Scientist: The target is a manganese transport regulator from Thermoprotei, possibly just one domain of it, and the binder is a nanobody.

The target sequence is: MVRKRCEEYLEAIYGMIVSGENPGIRKLARVLGVKPSSVVEYLRKMCEQGYIIYEQGGKINLTARGFRIAQEICRRHKLIKDFLIEIGVPEEIAEKDACYIEHGIHEVTLAKLEEFLEKKFLRTK

The starting nanobody is: QVQLQESGGGLVQAGGSLRLSCAASGNKIRWEFDGWYRQAPGKEREFVAAILNEKYKVYADSVKGRFTISRDNAKNTVYLQMNSLKPEDTAVYYCASISGIYWGQGTQVTVSS

This is the structural model for those sequences.
């Protein structure tokens, strides 16, 4: 429950960092579809809980705990997207659907998707 | 596709140092984090460190201040400098790239008392 919202923030922060952007209050509000005041309040809670830290100049960075969660979400995203593409979903739609599914899918389902891809694709060692 | 090869593991006395290397070949997605994980016998694999660039490095609390991650872009290689090693650092160390989807085979690090 609380984890889903936290995951959405962590994924957004991670995505901005990976794309070469610095996460900021207004950018996060736009991407997450919420008011800037909501972002400020939620980031403060995330900082208290050890998911993020504020660095010099107001830069937002991930802690090891926050990074691990963001990385797991990215793993889920790729698994789901690869599965959707394999069954014939166009890449753009597979990307959008993976974004919807990655926060609500159960681990047993992900394990079965991974099994399917391993049998069919013969994953790179 | 990315292929990863670890090296630099070995046996070392407590308080000693080791430098692990992870050579990557193939296409890498720009701005992806490269990282190190470790797994001790009977334990789950745990995060050690990750680097995107010199601005964005992440360390597990258990290694902060003792381990340093770095990258040599010319050699397409990621390094993990491990100082002040403790017996609890004993594990197989794996490098990973692209959100942990690509893994190396692992290199054994053993720290004796």
């Amino acid at each position: 429950m609380v984890r889903k919202r936290c995951e959405e923030y962590l994924e957004a922060i991670y995505g901005m960092i990976v794309s070469g952007e610095n996460p900021g209050i207004r950018k996060l509000a736009r991407v997450l579809g919420v008011k800037p005041s909501s972002v400020v309040e939620y980031l403060r809670k995330m900082c208290e809980q050890g998911y993020i830290i504020y660095e010099q100049g107001g830069k937002i960075n991930l802690t090891a705990r926050g990074f691990r969660i963001a990385q797991e979400i990215c793993r889920r995203h790729k698994l789901i997207k690869d599965f959707l593409i394999e069954i014939g979903v166009p890449e753009e739609i597979a990307e959008k659907d993976a974004c919807y599914i990655e926060h609500g899918i159960h681990e047993v389902t992900l394990a079965k998707l991974e099994e399917f891809l391993e049998k069919k694709f013969l994953r790179t060692k | 596709q990315v292929q990863l090869q670890e090296s630099g593991g070995g046996l070392v006395q407590a308080g000693g140092s080791l430098r692990l290397s992870c050579a990557a070949s193939g296409n890498k997605i720009r701005w992806e984090f490269d990282g190190w994980y470790r797994q001790a016998p009977g334990k789950e694999r745990e995060f050690v460190a990750a680097i995107l660039n010199e601005k964005y490095k992440v360390y597990a609390d258990s290694v902060k201040g003792r381990f340093t991650i770095s990258r040599d872009n010319a050699k397409n290689t990621v390094y993990l400098q491990m100082n002040s090693l403790k017996p609890e650092d004993t594990a197989v160390y794996y490098c990973a790239s692209i959100s942990g989807i690509y893994w190396g085979q692992g290199t054994q690090v053993t720290v004796s008392s």

Where do they meet?

Colleague: On a mostly helical face of the target, where Y14, I17, V18, A64 and F67 offer a largely hydrophobic surface beside polar Q71 and basic R75 and K78. Numbering is sequential along each chain, with no antibody scheme. All structures and outcomes here are computed predictions, untested by experiment.

Scientist: With the starting nanobody as the baseline, what does Y56E in CDR2 do?

Colleague: It is predicted to diminish binding. The binder's Y56 lies against target I17 and K59 and hydrogen-bonds to N22. With glutamate, no reliable binding position emerges. A charged group is probably a poor neighbour for the nonpolar I17.

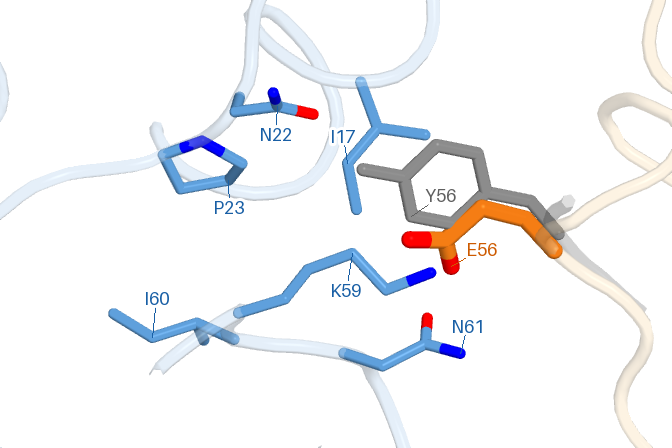
Y56E is overlaid on the baseline pose, with the old side chain gray, the new one orange, and target residues including I17, N22 and K59 blue. The close-ups each come from a single predicted structure, whose polar contacts are dashed; the text counts only contacts that most of the models share.

Scientist: What about W31M in CDR1 together with Y56V?

Colleague: Predicted binding is about the same, so the baseline stays. Methionine only grazes target V18, as tryptophan does. Valine keeps the contact with target I17 but gives up K59 and N22. Elsewhere, binder F33 loses target Y14, I17 and F67, while binder L52 reaches F67 and binder N53 hydrogen-bonds to the I17 backbone. The gains may offset the losses.

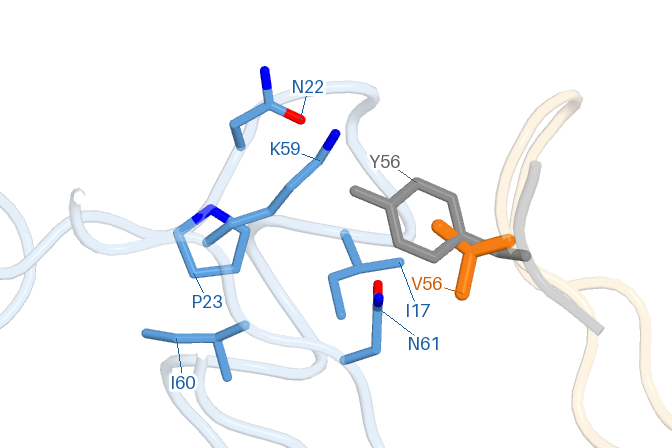
Y56V is shown with target I17, N22 and K59.

Scientist: And Y56L with Y59F, both in CDR2?

Colleague: That mutant is predicted to bind more weakly. In the baseline, binder Y59 merely brushes target A64, while Y56 is well engaged. Both changes remove a hydroxyl, but the mutant's placement is uncertain, and this pair alone cannot separate their effects.

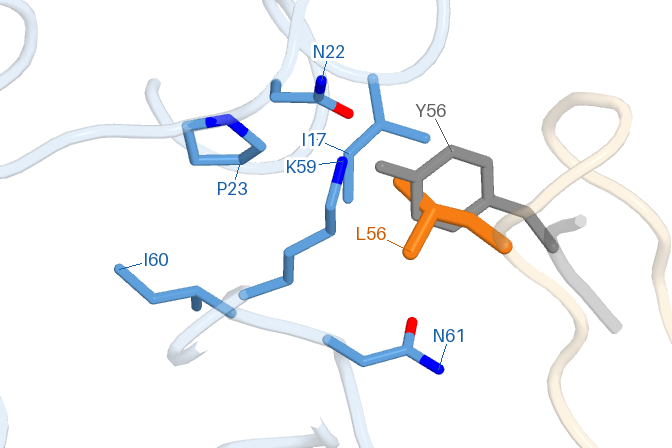
Y56L is shown beside target I17, N22 and K59.

Scientist: How does V58L in CDR2 fare?

Colleague: It is expected to reduce affinity. The binder's valine rests on target A64 and F67, whereas the leucine mutant has no dependable pose. The space there may be too shallow for a longer side chain.

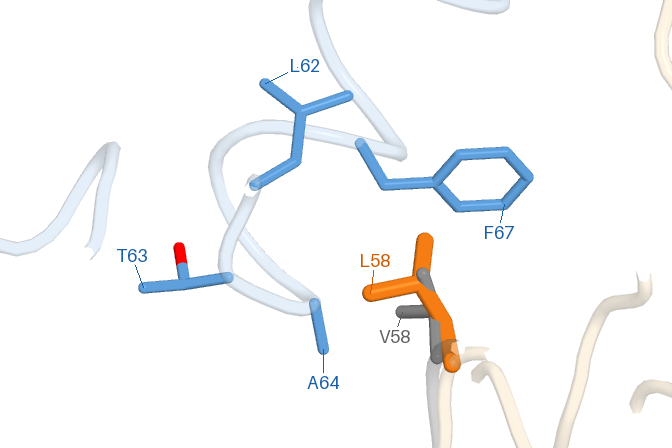
V58L is shown with target L62, T63, A64 and F67.

Scientist: What does Y56N do?

Colleague: It leaves predicted binding essentially unchanged and is not kept. Asparagine still touches target I17 but loses K59 and N22. The nanobody shifts, bringing its W31 onto target G15 and its L52 onto F67, while its F33 trades target Y14 and I17 for Q71. As with valine, new contacts elsewhere may compensate for the smaller side chain.

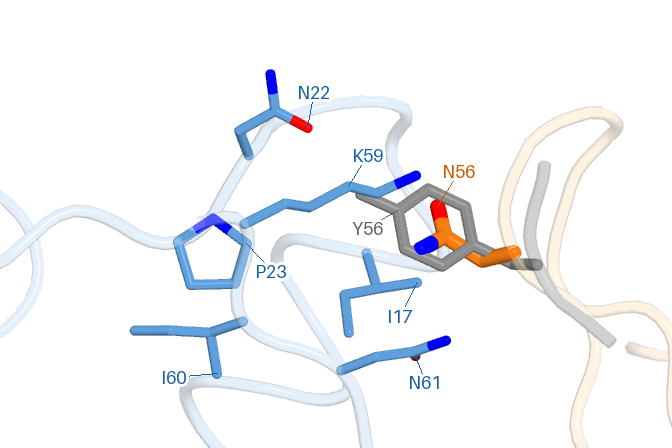
Y56N appears with target I17, N22 and K59.

Scientist: What happens with G100Y in CDR3?

Colleague: The change is predicted to diminish binding. Glycine only skims target Q71, and with tyrosine the nanobody cannot be placed with confidence. A large, rigid ring may not fit there.

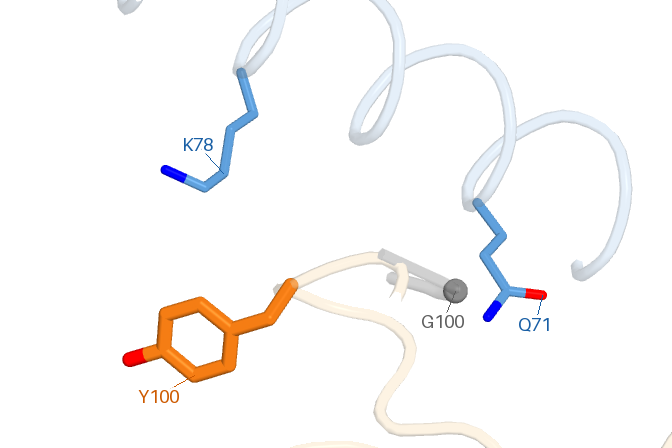
G100Y is overlaid on the baseline pose near target Q71 and K78.

Scientist: And Y56D?

Colleague: Aspartate is expected to reduce affinity. No trustworthy arrangement replaces tyrosine's contacts with target I17, N22 and K59. Since the similarly sized but neutral asparagine is tolerated and glutamate is not, negative charge is the likely problem, even with K59 nearby.

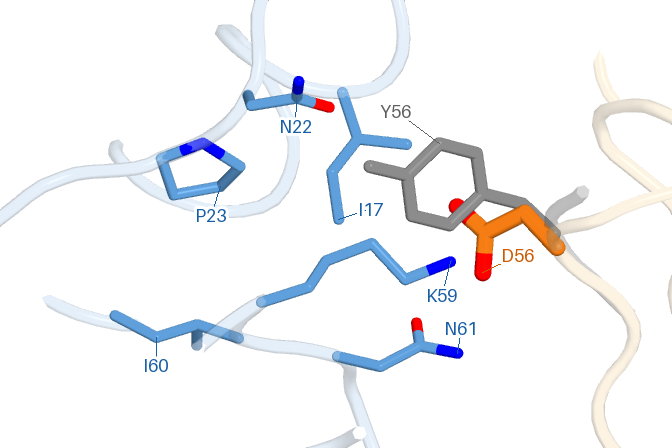
Y56D is overlaid on the baseline pose beside target I17, N22 and K59.

Scientist: What about Y56L by itself?

Colleague: This mutant is predicted to bind more weakly, so the starting nanobody remains the baseline. Leucine is enough to unsettle the pose without Y59F. It cannot make tyrosine's hydrogen bond to target N22, but neither can the tolerated valine, so its shape against I17 may be at fault.

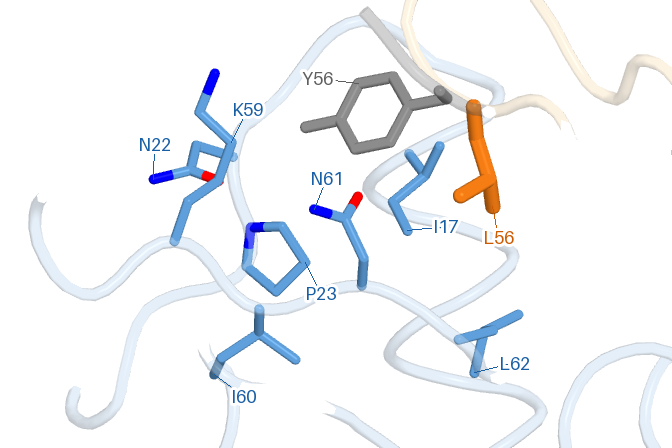
Y56L is shown with target I17, N22, K59 and L62.

Scientist: How does E32R in CDR1 turn out?

Colleague: It is predicted to boost binding greatly and becomes the baseline. Glutamate only brushes target Y14 and V18, and arginine has no lasting contact with the target, so direct contacts do not explain the gain. Elsewhere, binder L52 meets target F67 and binder N53 hydrogen-bonds to the I17 backbone, while binder F33 leaves I17. The same shifts accompany W31M with Y56V to no benefit, so the charge reversal may act through loop shape or longer-range electrostatics.

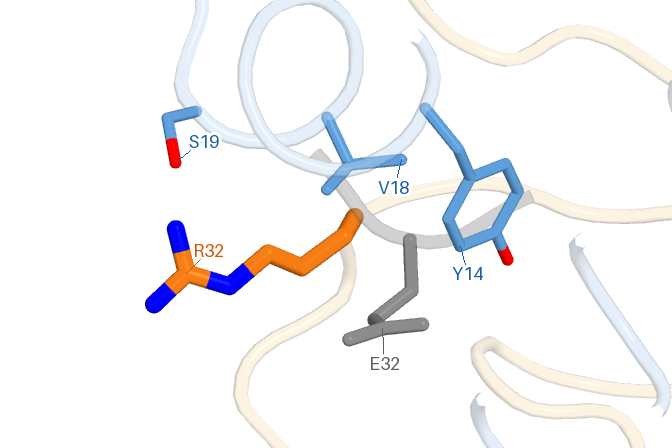
E32R is shown near target Y14, V18 and S19.

Scientist: What do F33E in CDR1 and G100L in CDR3 do together?

Colleague: The pair is expected to enhance affinity, and both join E32R in the baseline. Binder F33 by now only grazes target V18, whereas glutamate hydrogen-bonds to Y14 and Q71 and lies against Y14 and F67. A carboxylate suits those hydroxyl and amide donors. Leucine rests on target Q71 and R75, where glycine offers almost no surface.

The nanobody also moves, so its L52 reaches target V18, its I98 meets K78, and its S99 hydrogen-bonds to Y14. In exchange, binder F47 leaves target A64, and hydrogen bonds break from the binder's K55 backbone to target K59 and from its Y56 to target N22. Neither change can take the credit alone.

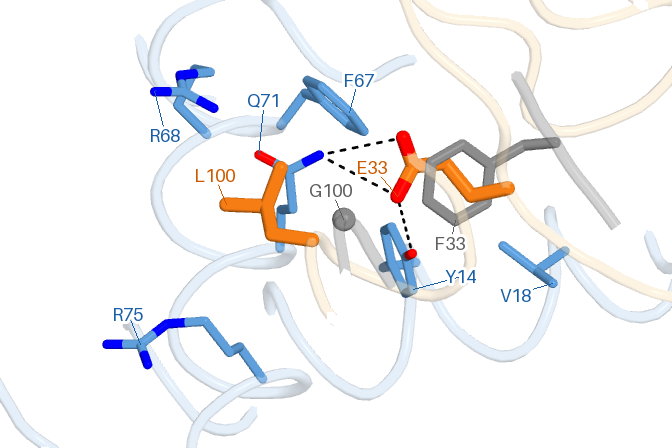
F33E and G100L are shown with target Y14, F67, Q71 and R75.

Scientist: What about I101F in CDR3?

Colleague: That mutant is predicted to bind far more weakly. Isoleucine nestles against target R75, K78 and L79, probably using the nonpolar stems of the two basic residues. With phenylalanine, no convincing pose emerges. Both are hydrophobic, so the ring's size or shape is the likely obstacle.

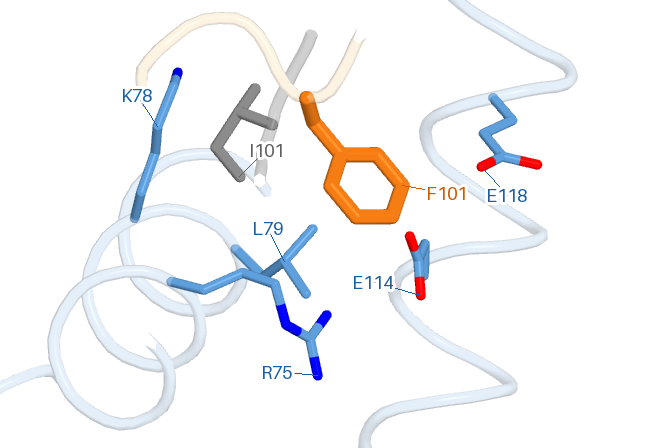
I101F appears beside target R75, K78 and L79.

Scientist: And S99R, in the same loop?

Colleague: Arginine is expected to reduce affinity sharply. Serine hydrogen-bonds to target Y14 and sits against C74 and R75, while the mutant's position is unresolved. A long, positive side chain may be repelled by target R75 and K78.

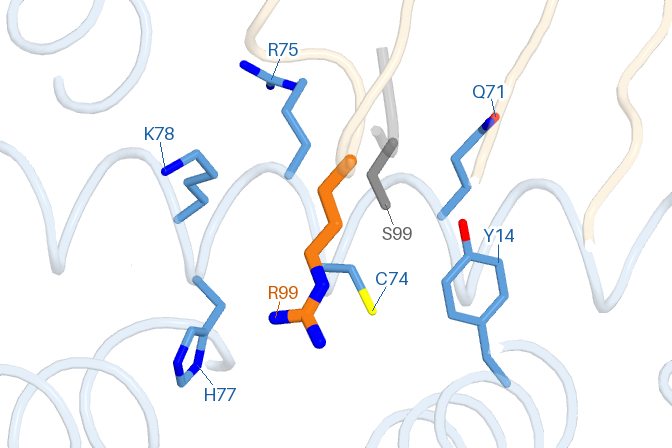
S99R is shown with target Y14, C74, R75 and K78.

Scientist: How does S99M fare?

Colleague: Predicted binding holds about level, and the baseline keeps serine. Methionine loses the hydrogen bond to target Y14, retains C74 and R75, and adds K78, while binder I101 loses target L79. A long side chain can apparently fit, which supports charge as arginine's problem.

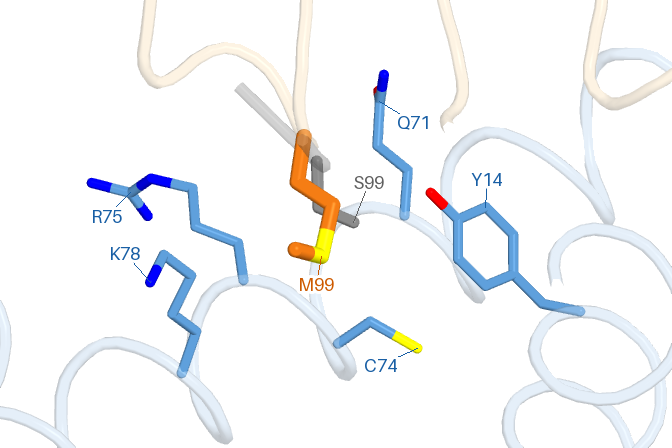
S99M is shown beside target Y14, C74, R75 and K78.

Scientist: What happens with V58I and L100E?

Colleague: Together they are predicted to diminish binding severely. In the baseline, valine covers target A64 and F67, and leucine covers Q71 and R75; the mutant has no reliable placement. Isoleucine may crowd its spot, or glutamate may replace leucine's nonpolar surface poorly despite the positive R75. The two effects cannot be separated.

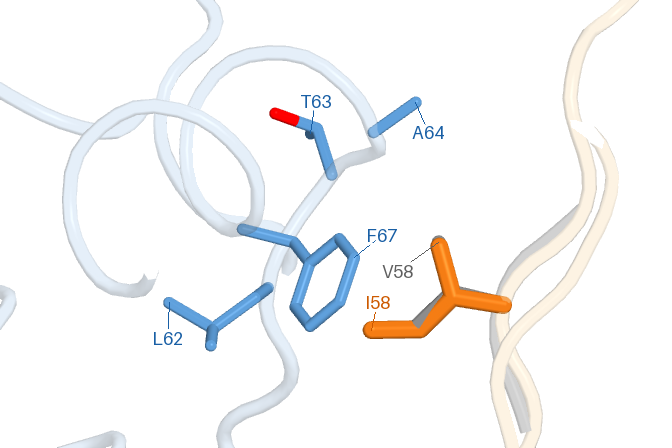
V58I is shown with target L62, T63, A64 and F67.

Scientist: And S99A?

Colleague: This mutant is predicted to bind more tightly and becomes the baseline. Alanine keeps the contacts with target C74 and R75 while dropping the hydrogen bond to Y14. That bond may not repay the cost of stripping water from serine's hydroxyl, especially as binder E33 already partners Y14.

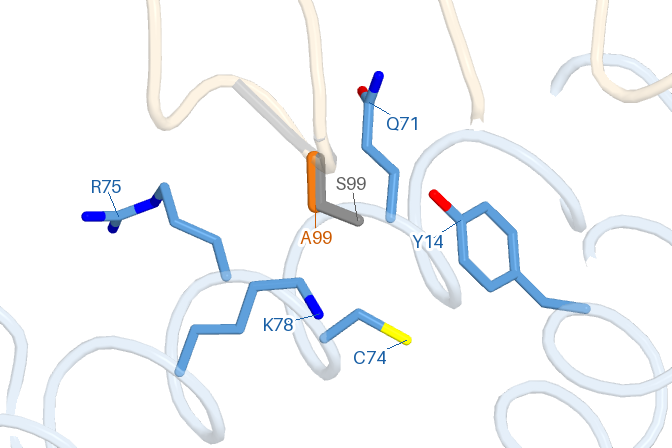
S99A appears with target Y14, C74 and R75.

Scientist: What does W31L in CDR1 do?

Colleague: It is expected to reduce affinity greatly, so tryptophan stays. The binder's W31 only skims target V18 and S19, yet leucine leaves the pose uncertain. Such light contacts do not explain the loss. Tryptophan may support the loop in this design, although methionine is tolerated alongside Y56V in the starting one.

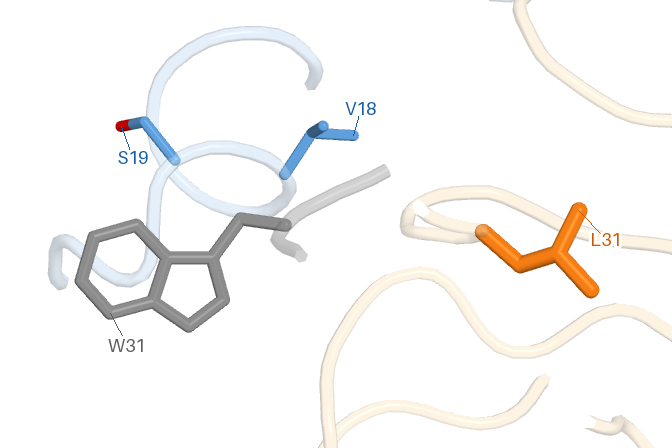
W31L is overlaid on the baseline pose near target V18 and S19.

Scientist: Which design comes out best overall?

Colleague: The one carrying E32R, F33E, S99A and G100L. It is predicted to bind far more tightly than the starting nanobody, though confidence in its modelled interface is only moderate.

Its sequence is: QVQLQESGGGLVQAGGSLRLSCAASGNKIRWREDGWYRQAPGKEREFVAAILNEKYKVYADSVKGRFTISRDNAKNTVYLQMNSLKPEDTAVYYCASIALIYWGQGTQVTVSS

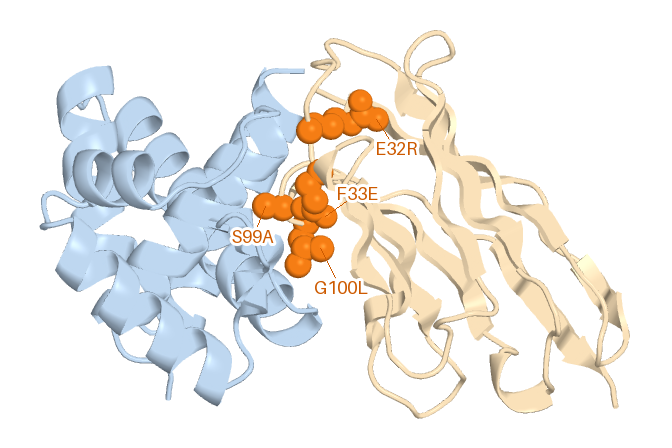
The whole final complex is shown with the target pale blue, the binder pale orange, and side chains that differ from the start as orange spheres.

Scientist: So what does this target want from a binder?

Colleague: The predictions favor nonpolar cover for target F67 from binder F47, A50, L52 and V58, with binder L52 and Y56 against target I17. Hydrogen bonds border that patch: binder E33 to target Y14 and Q71, binder Y37 to Q71, and binder N53 to the I17 backbone. In CDR3 they favor aliphatic side chains, I98, A99, L100 and I101, along the target helix from Q71 to L79. In CDR1 they favor arginine at 32 and keeping tryptophan at 31, though neither makes much contact.

They disfavor acidic residues or leucine at binder position 56, leucine at 31 or 58, arginine at 99, tyrosine at 100, phenylalanine at 101, and V58I combined with L100E.